Engineer: The target is a putative enzyme related to lactoylglutathione lyase, from Actinomycetes.

Target sequence: MSEWQNGIGWFEIGTDDVGSTEAFYGSVFGWQFSAQGPYREVTTPARKSIRGGVFPTEGHAPNYATFYIVVADVPGTCAAAVAAGGKVLAPPTDGPDGLVFAHLSDPTGNHIAVYSPQTGKDV

Starting nanobody, numbered sequentially along the chain: QVQLVESGGGLVQSGDSLRLSCTASGRGFSKLILGWYRQAPGKRRELVADIGPLDATEYADSVKGRFTISRDNTKDTVYLQMNSLKPEDTAVYYCNAVDNKYASDYWGKGTQVTVSS

Analyst: Every structure and binding outcome here is a computed prediction, not a measurement.

Engineer: Does G52L/E58L/A103S reduce the nanobody's hold on the target?

Analyst: Yes, the predicted hold is far weaker, and the complex can't be modelled reliably. In CDR2, E58 forms salt bridges with the target's R47 and K48, which leucine cannot do, and G52 grazes R47. In CDR3, A103 rests against the target's W4, V70 and P117, a nonpolar patch that may not suit serine. Any of these swaps could be responsible.

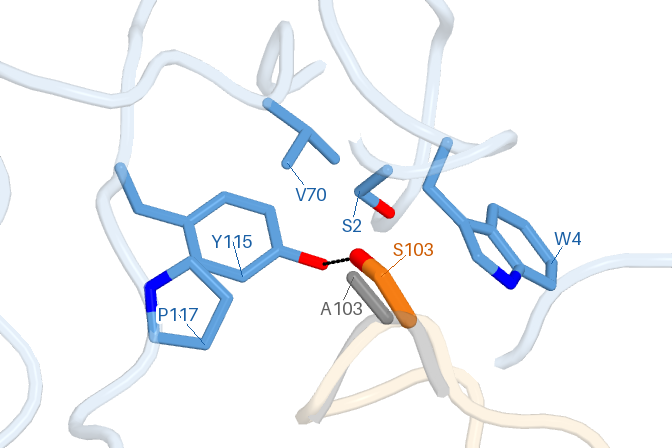
A103S beside the target's W4, V70 and P117, with the old side chain gray, the new one orange and target residues blue. The close-ups each come from a single predicted structure, whose polar contacts are dashed; the text goes by what most predictions agree on, which may be fewer bonds.

Engineer: Is the N100K variant a poorer binder than the baseline, our starting design?

Analyst: No, it is predicted to be about equivalent, so the baseline stays. N100, in CDR3, hydrogen-bonds to the target's backbone at G9 and R51. Lysine gives that up, but keeps the contact with the target's W4 and I50 and reaches the backbone of its K48. The trade seems to come out even.

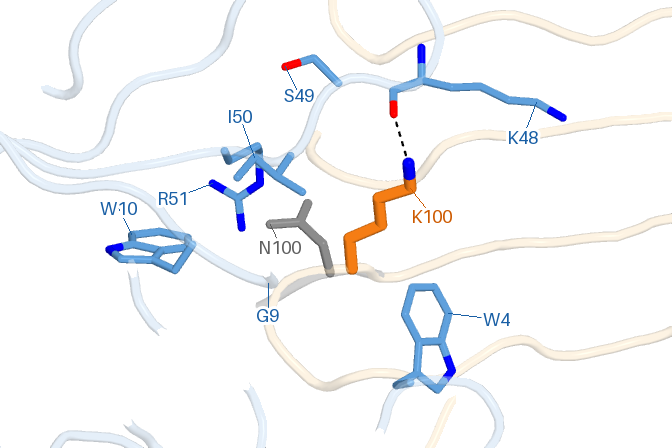
N100K among the target's W4, G9, K48, I50 and R51.

Engineer: I only have budget for variants that improve binding. Does D50Y/G52L qualify?

Analyst: It doesn't; predicted binding falls sharply, with no dependable pose. The binder's D50, in CDR2, pairs with the target's R47, and tyrosine removes that charge while leucine adds bulk nearby. G52L appears in both poor rounds, but never alone, so its share is unclear.

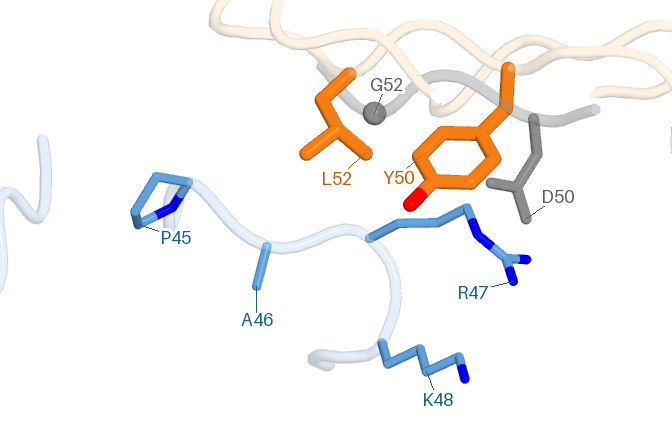
D50Y/G52L near the target's R47 and K48.

Engineer: Does A56D/N100M loosen the hold?

Analyst: Yes, the modelled hold is greatly reduced and the binder's placement is uncertain. A56, in CDR2, only brushes the target's P45 and R47. Methionine at 100 lacks the polar group that lets asparagine or lysine bond to the target's backbone. That may matter, though A56D could contribute too.

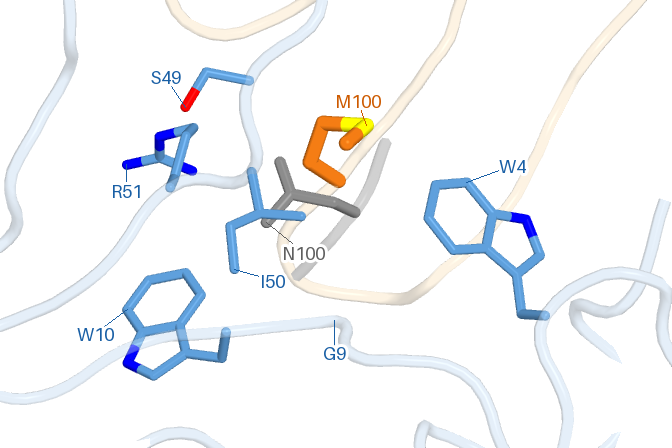
N100M near the target's W4, G9, I50 and R51.

Engineer: Is I33V/N100R a poorer binder than the baseline?

Analyst: Yes, much poorer by prediction, with no trustworthy complex. Valine shortens a CDR1 side chain that hardly reaches the target's R47 and S49. Arginine puts a bulky positive group near the target's R51, but lysine is tolerated there, so charge alone is an unlikely explanation.

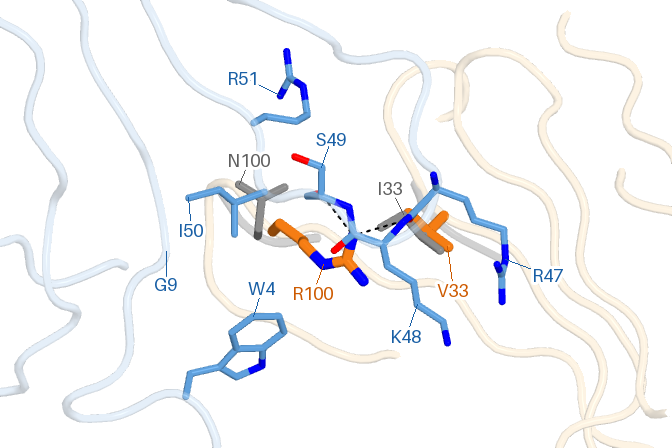
I33V/N100R with the target's W4, R47, S49 and R51.

Engineer: Does I33Y/T57N/S104V earn a place in the budget?

Analyst: It does; predicted binding goes up, and this becomes the baseline. Where isoleucine made glancing contact, Y33 lies against the target's R47, S49 and R51 and hydrogen-bonds to the S49 backbone. Aromatic rings sit well against arginine. Binder positions 57 and 104 stay peripheral, while salt bridges from E58 to the target's R47 and from D99 to its R51 disappear. Tyrosine is the likeliest contributor, but it isn't isolated.

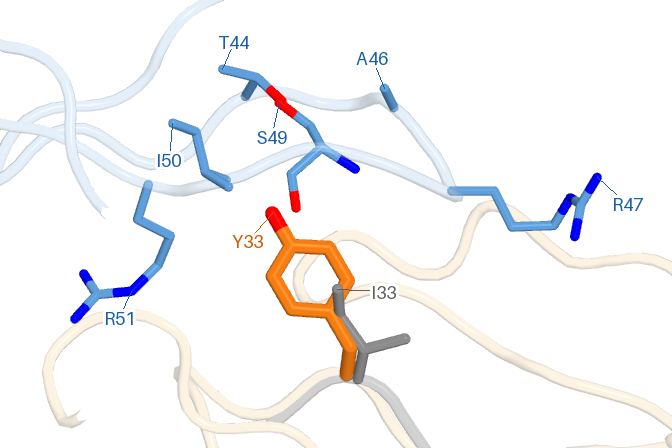
I33Y alongside the target's R47, S49 and R51.

Engineer: Does L54T weaken the binder's grip?

Analyst: Yes, the predicted grip is far weaker, and no convincing pose remains. L54, in CDR2, spreads over the target's Q32, T43, T44 and P45. Threonine is shorter and more polar, so it probably cannot cover that surface.

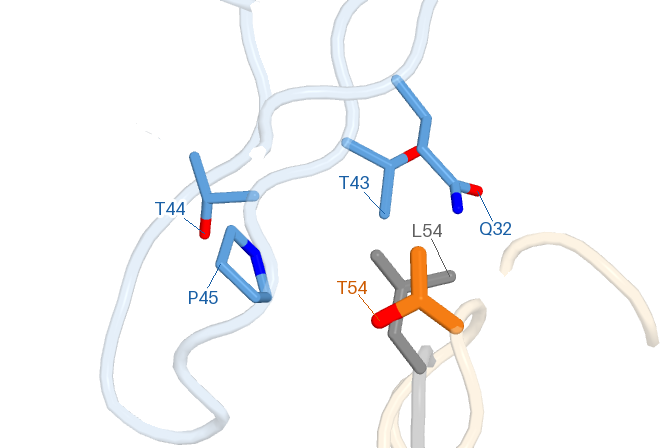
L54T facing the target's Q32, T43, T44 and P45.

Engineer: Is N100Q/V104K a poorer binder than the baseline?

Analyst: Yes, it is expected to be poorer. Glutamine still touches the target's W4 and I50, but exchanges the backbone bonds at G9 and R51 for one at S49. K104 merely skims the target's W4 and Q118, and the binder's Y33 loses its packing against S49. The longer amide may fit less well, though the two swaps can't be separated.

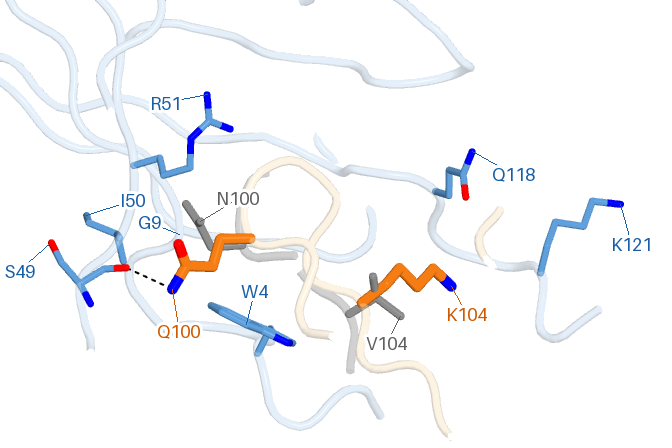
N100Q/V104K near the target's W4, S49, I50 and Q118.

Engineer: Does K101N qualify for the budget?

Analyst: It doesn't; computed binding drops steeply and the pose becomes unreliable. K101, in CDR3, lays its chain against the target's W10 and forms a salt bridge with its E41. Asparagine has neither the reach nor the charge, which probably explains the loss.

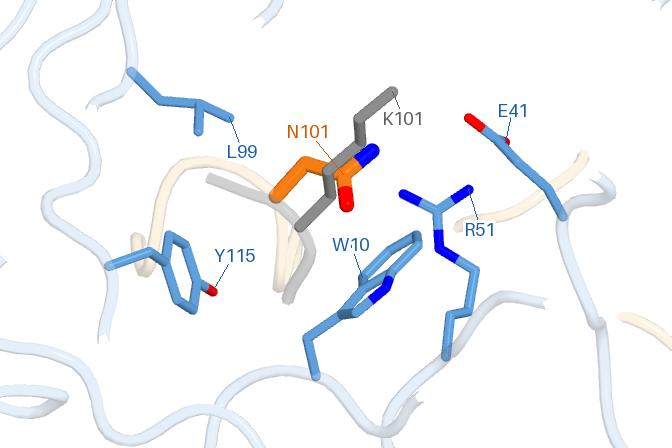
K101N near the target's W10, E41 and Y115.

Engineer: Is the hold reduced by Y33F/P53I/K101L?

Analyst: Yes, drastically in the prediction, which gives no settled complex. Phenylalanine lacks Y33's hydroxyl, a likely partner for the target's S49 backbone. Isoleucine replaces a rigid CDR2 proline touching the target's T43, and leucine cannot pair with its E41. Losing K101 is costly alone, so it may be enough here.

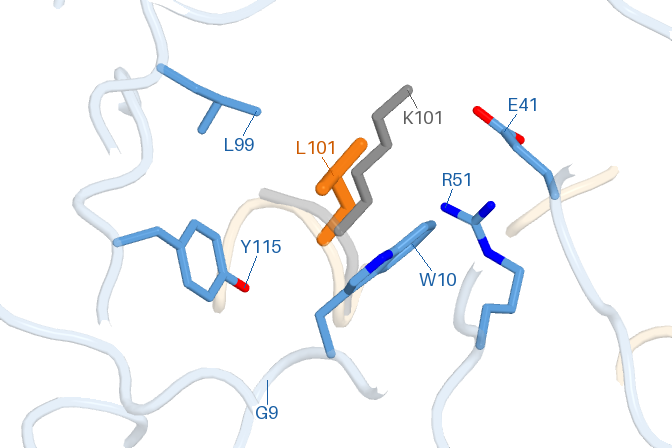
K101L beside the target's W10 and E41.

Engineer: Does A56D/Y102N bind more poorly than the baseline?

Analyst: Yes, far more poorly by prediction, without a credible pose. Y102, in CDR3, hydrogen-bonds to the target's D97 and rests on D97 and L99, a span asparagine probably can't cover. A56 now touches the target's R47. Aspartate might seem to suit that neighbor, yet both variants carrying it fare badly, each with another swap.

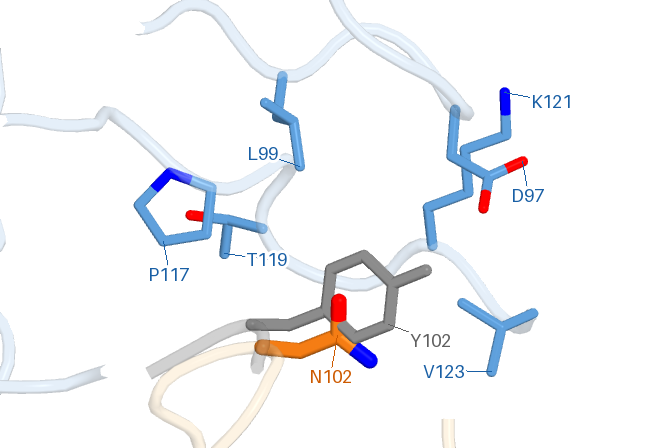
Y102N near the target's D97, L99 and T119.

Engineer: Would A103E make the budget?

Analyst: It wouldn't; predicted binding goes down heavily, and the binder has no clear placement. A103 nestles against the target's W4 and V70. Glutamate likely forces both bulk and charge into a tight, nonpolar spot.

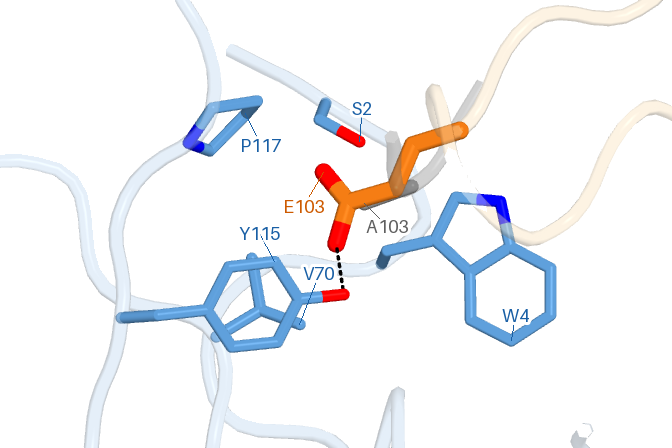
A103E among the target's W4, V70 and P117.

Engineer: Does D55G reduce the hold?

Analyst: No, the predicted hold becomes firmer, and this is the new baseline. Neither residue at this CDR2 position touches the target consistently, and the binder's Y33 even loses its hydrogen bond to the target's S49. The contacts don't explain the gain. Glycine might let the loop turn more easily next to L54, but that is conjecture.

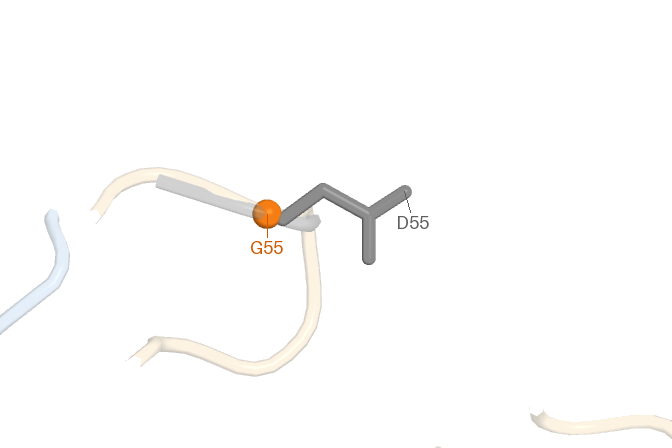
D55G, with no target residue close enough to be drawn.

Engineer: Is the P53L variant a poorer binder than that baseline?

Analyst: Yes, it is modelled as poorer. Leucine keeps proline's contact with the target's T43 and adds one with R51, while the binder's Y33 regains its bond to the target's S49. Those additions don't account for a decline. Perhaps losing proline's rigidity costs more than they bring.

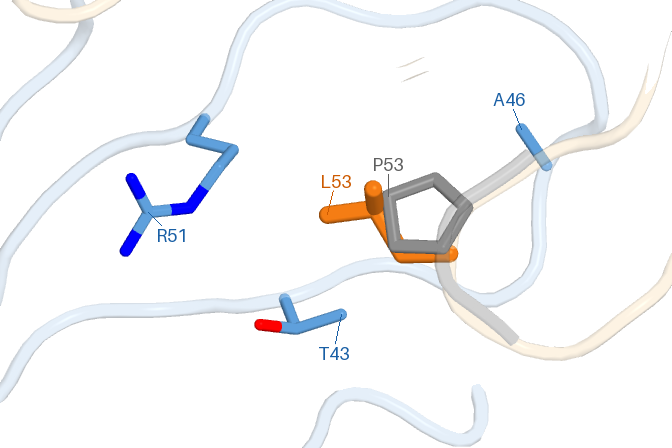
P53L near the target's T43 and R51.

Engineer: Does D50E/L54I qualify on my budget?

Analyst: It doesn't; expected binding falls a long way, leaving no reliable pose. Both swaps look conservative. But glutamate lengthens the side chain paired with the target's R47, and isoleucine, like threonine earlier, branches close to the backbone where leucine covers the target's Q32 and T43 to P45. Exact shape may matter at either position.

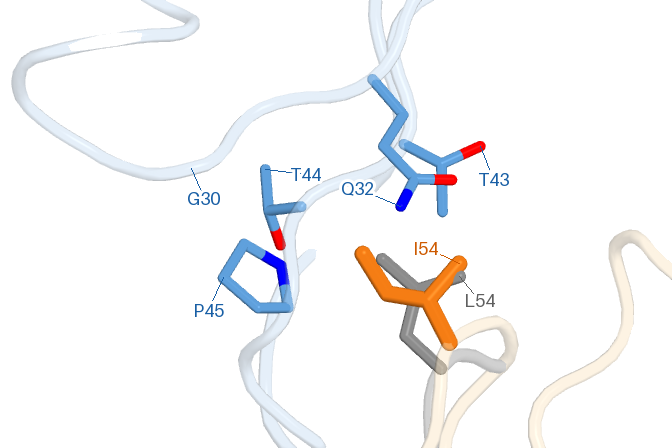
L54I facing the target's Q32, T43, T44 and P45.

Engineer: Does P53L/D105K lessen the hold?

Analyst: No, it is predicted to strengthen, and both swaps enter the baseline. L53 again touches the target's T43 and R51. In CDR3, D105 hydrogen-bonds to the target's W4, whereas lysine lies against that ring and forms a salt bridge with the target's E3. The binder's N100 shifts too, giving up the target's G9 and I50 and hydrogen-bonding to W4. Since P53L alone scores worse, the gain points to D105K, at least in this pairing, probably through better charge matching.

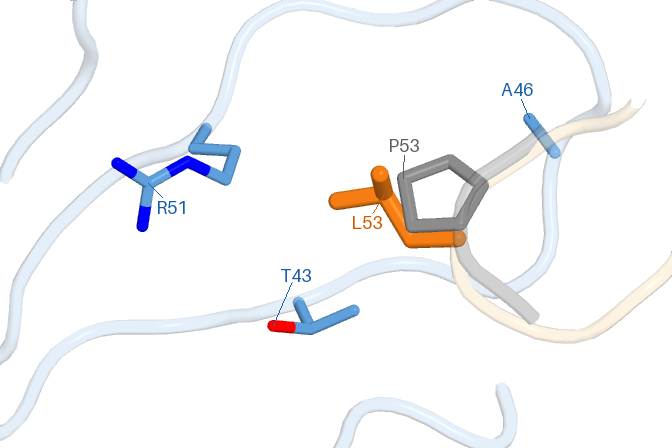
P53L with the target's T43, A46 and R51.

Engineer: Is K31W a poorer binder than the updated baseline?

Analyst: Yes, a poorer one in the prediction. K31, in CDR1, now forms a salt bridge with the target's E41, despite sitting near its positive R51. Tryptophan keeps the R51 contact and removes the repulsion, but loses the bridge, which appears to be worth more.

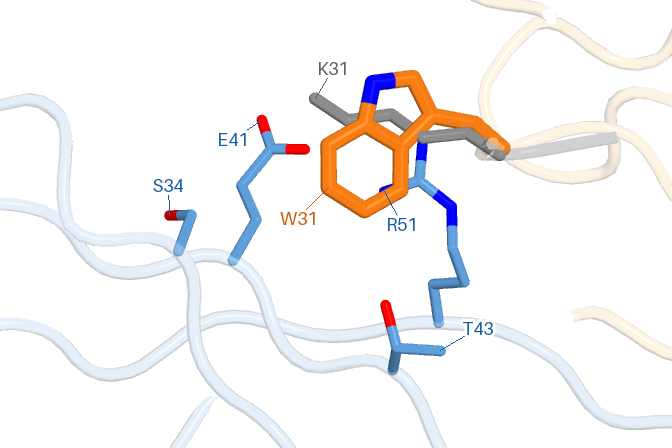
K31W near the target's E41 and R51.

Engineer: Does V98L qualify for the budget?

Analyst: It doesn't; predicted binding drops sharply. Both side chains at this CDR3 position touch the target's W4, but the neighbors change. The binder's K105 loses contact with the ring, and N100 swaps its hydrogen bond to W4 for packing against W4 and the target's I50. The larger leucine seems to disturb the arrangement around that tryptophan.

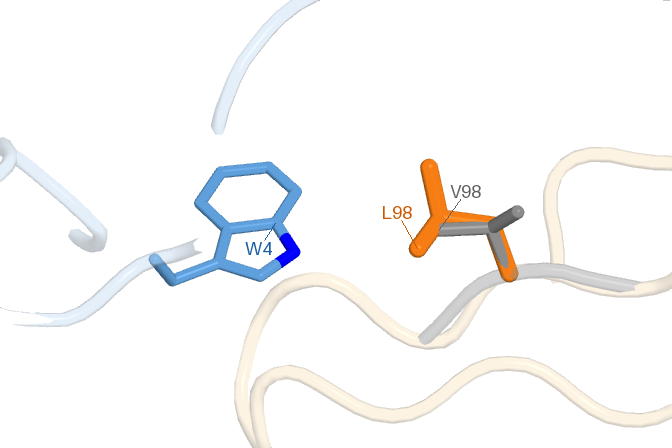
V98L against the target's W4.

Engineer: Which design is best overall?

Analyst: The one carrying I33Y/P53L/D55G/T57N/S104V/D105K. It is predicted to bind far better than the start, with a confidently modelled interface.

Final sequence: QVQLVESGGGLVQSGDSLRLSCTASGRGFSKLYLGWYRQAPGKRRELVADIGLLGANEYADSVKGRFTISRDNTKDTVYLQMNSLKPEDTAVYYCNAVDNKYAVKYWGKGTQVTVSS

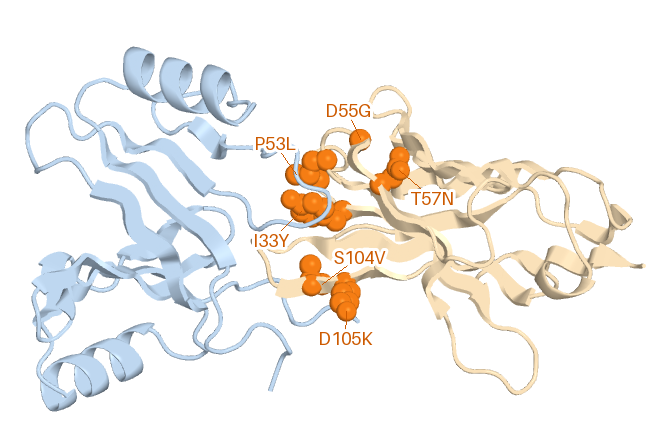
The final complex, with the target pale blue, the binder pale orange and side chains that differ from the start as orange spheres.

Engineer: So what does this target want from a binder?

Analyst: Around the target's W4, the predictions favor a close CDR3 fit: valine at 98, alanine at 103 and lysine at 105, which also reaches the target's E3. Position 100 seems to suit a side chain that can donate hydrogen bonds, with asparagine and lysine about equal, though glutamine and arginine fare worse alongside other swaps. Lysines at 31 and 101 meet the target's E41, and Y102 covers its D97 and L99.

The target's positive loop, R47 to R51, is matched by tyrosine at 33 and the acidic D50 and E58, although none is tested alone. Its Q32 and T43 to P45 favor leucine at 54, and glycine is preferred next door at 55.

The predictions argue against removing the lysines near the target's E41, enlarging 98, putting glutamate at 103 or shortening 54. Extra contacts are no guarantee either: L53 adds one, yet appears in an improved design only together with K105.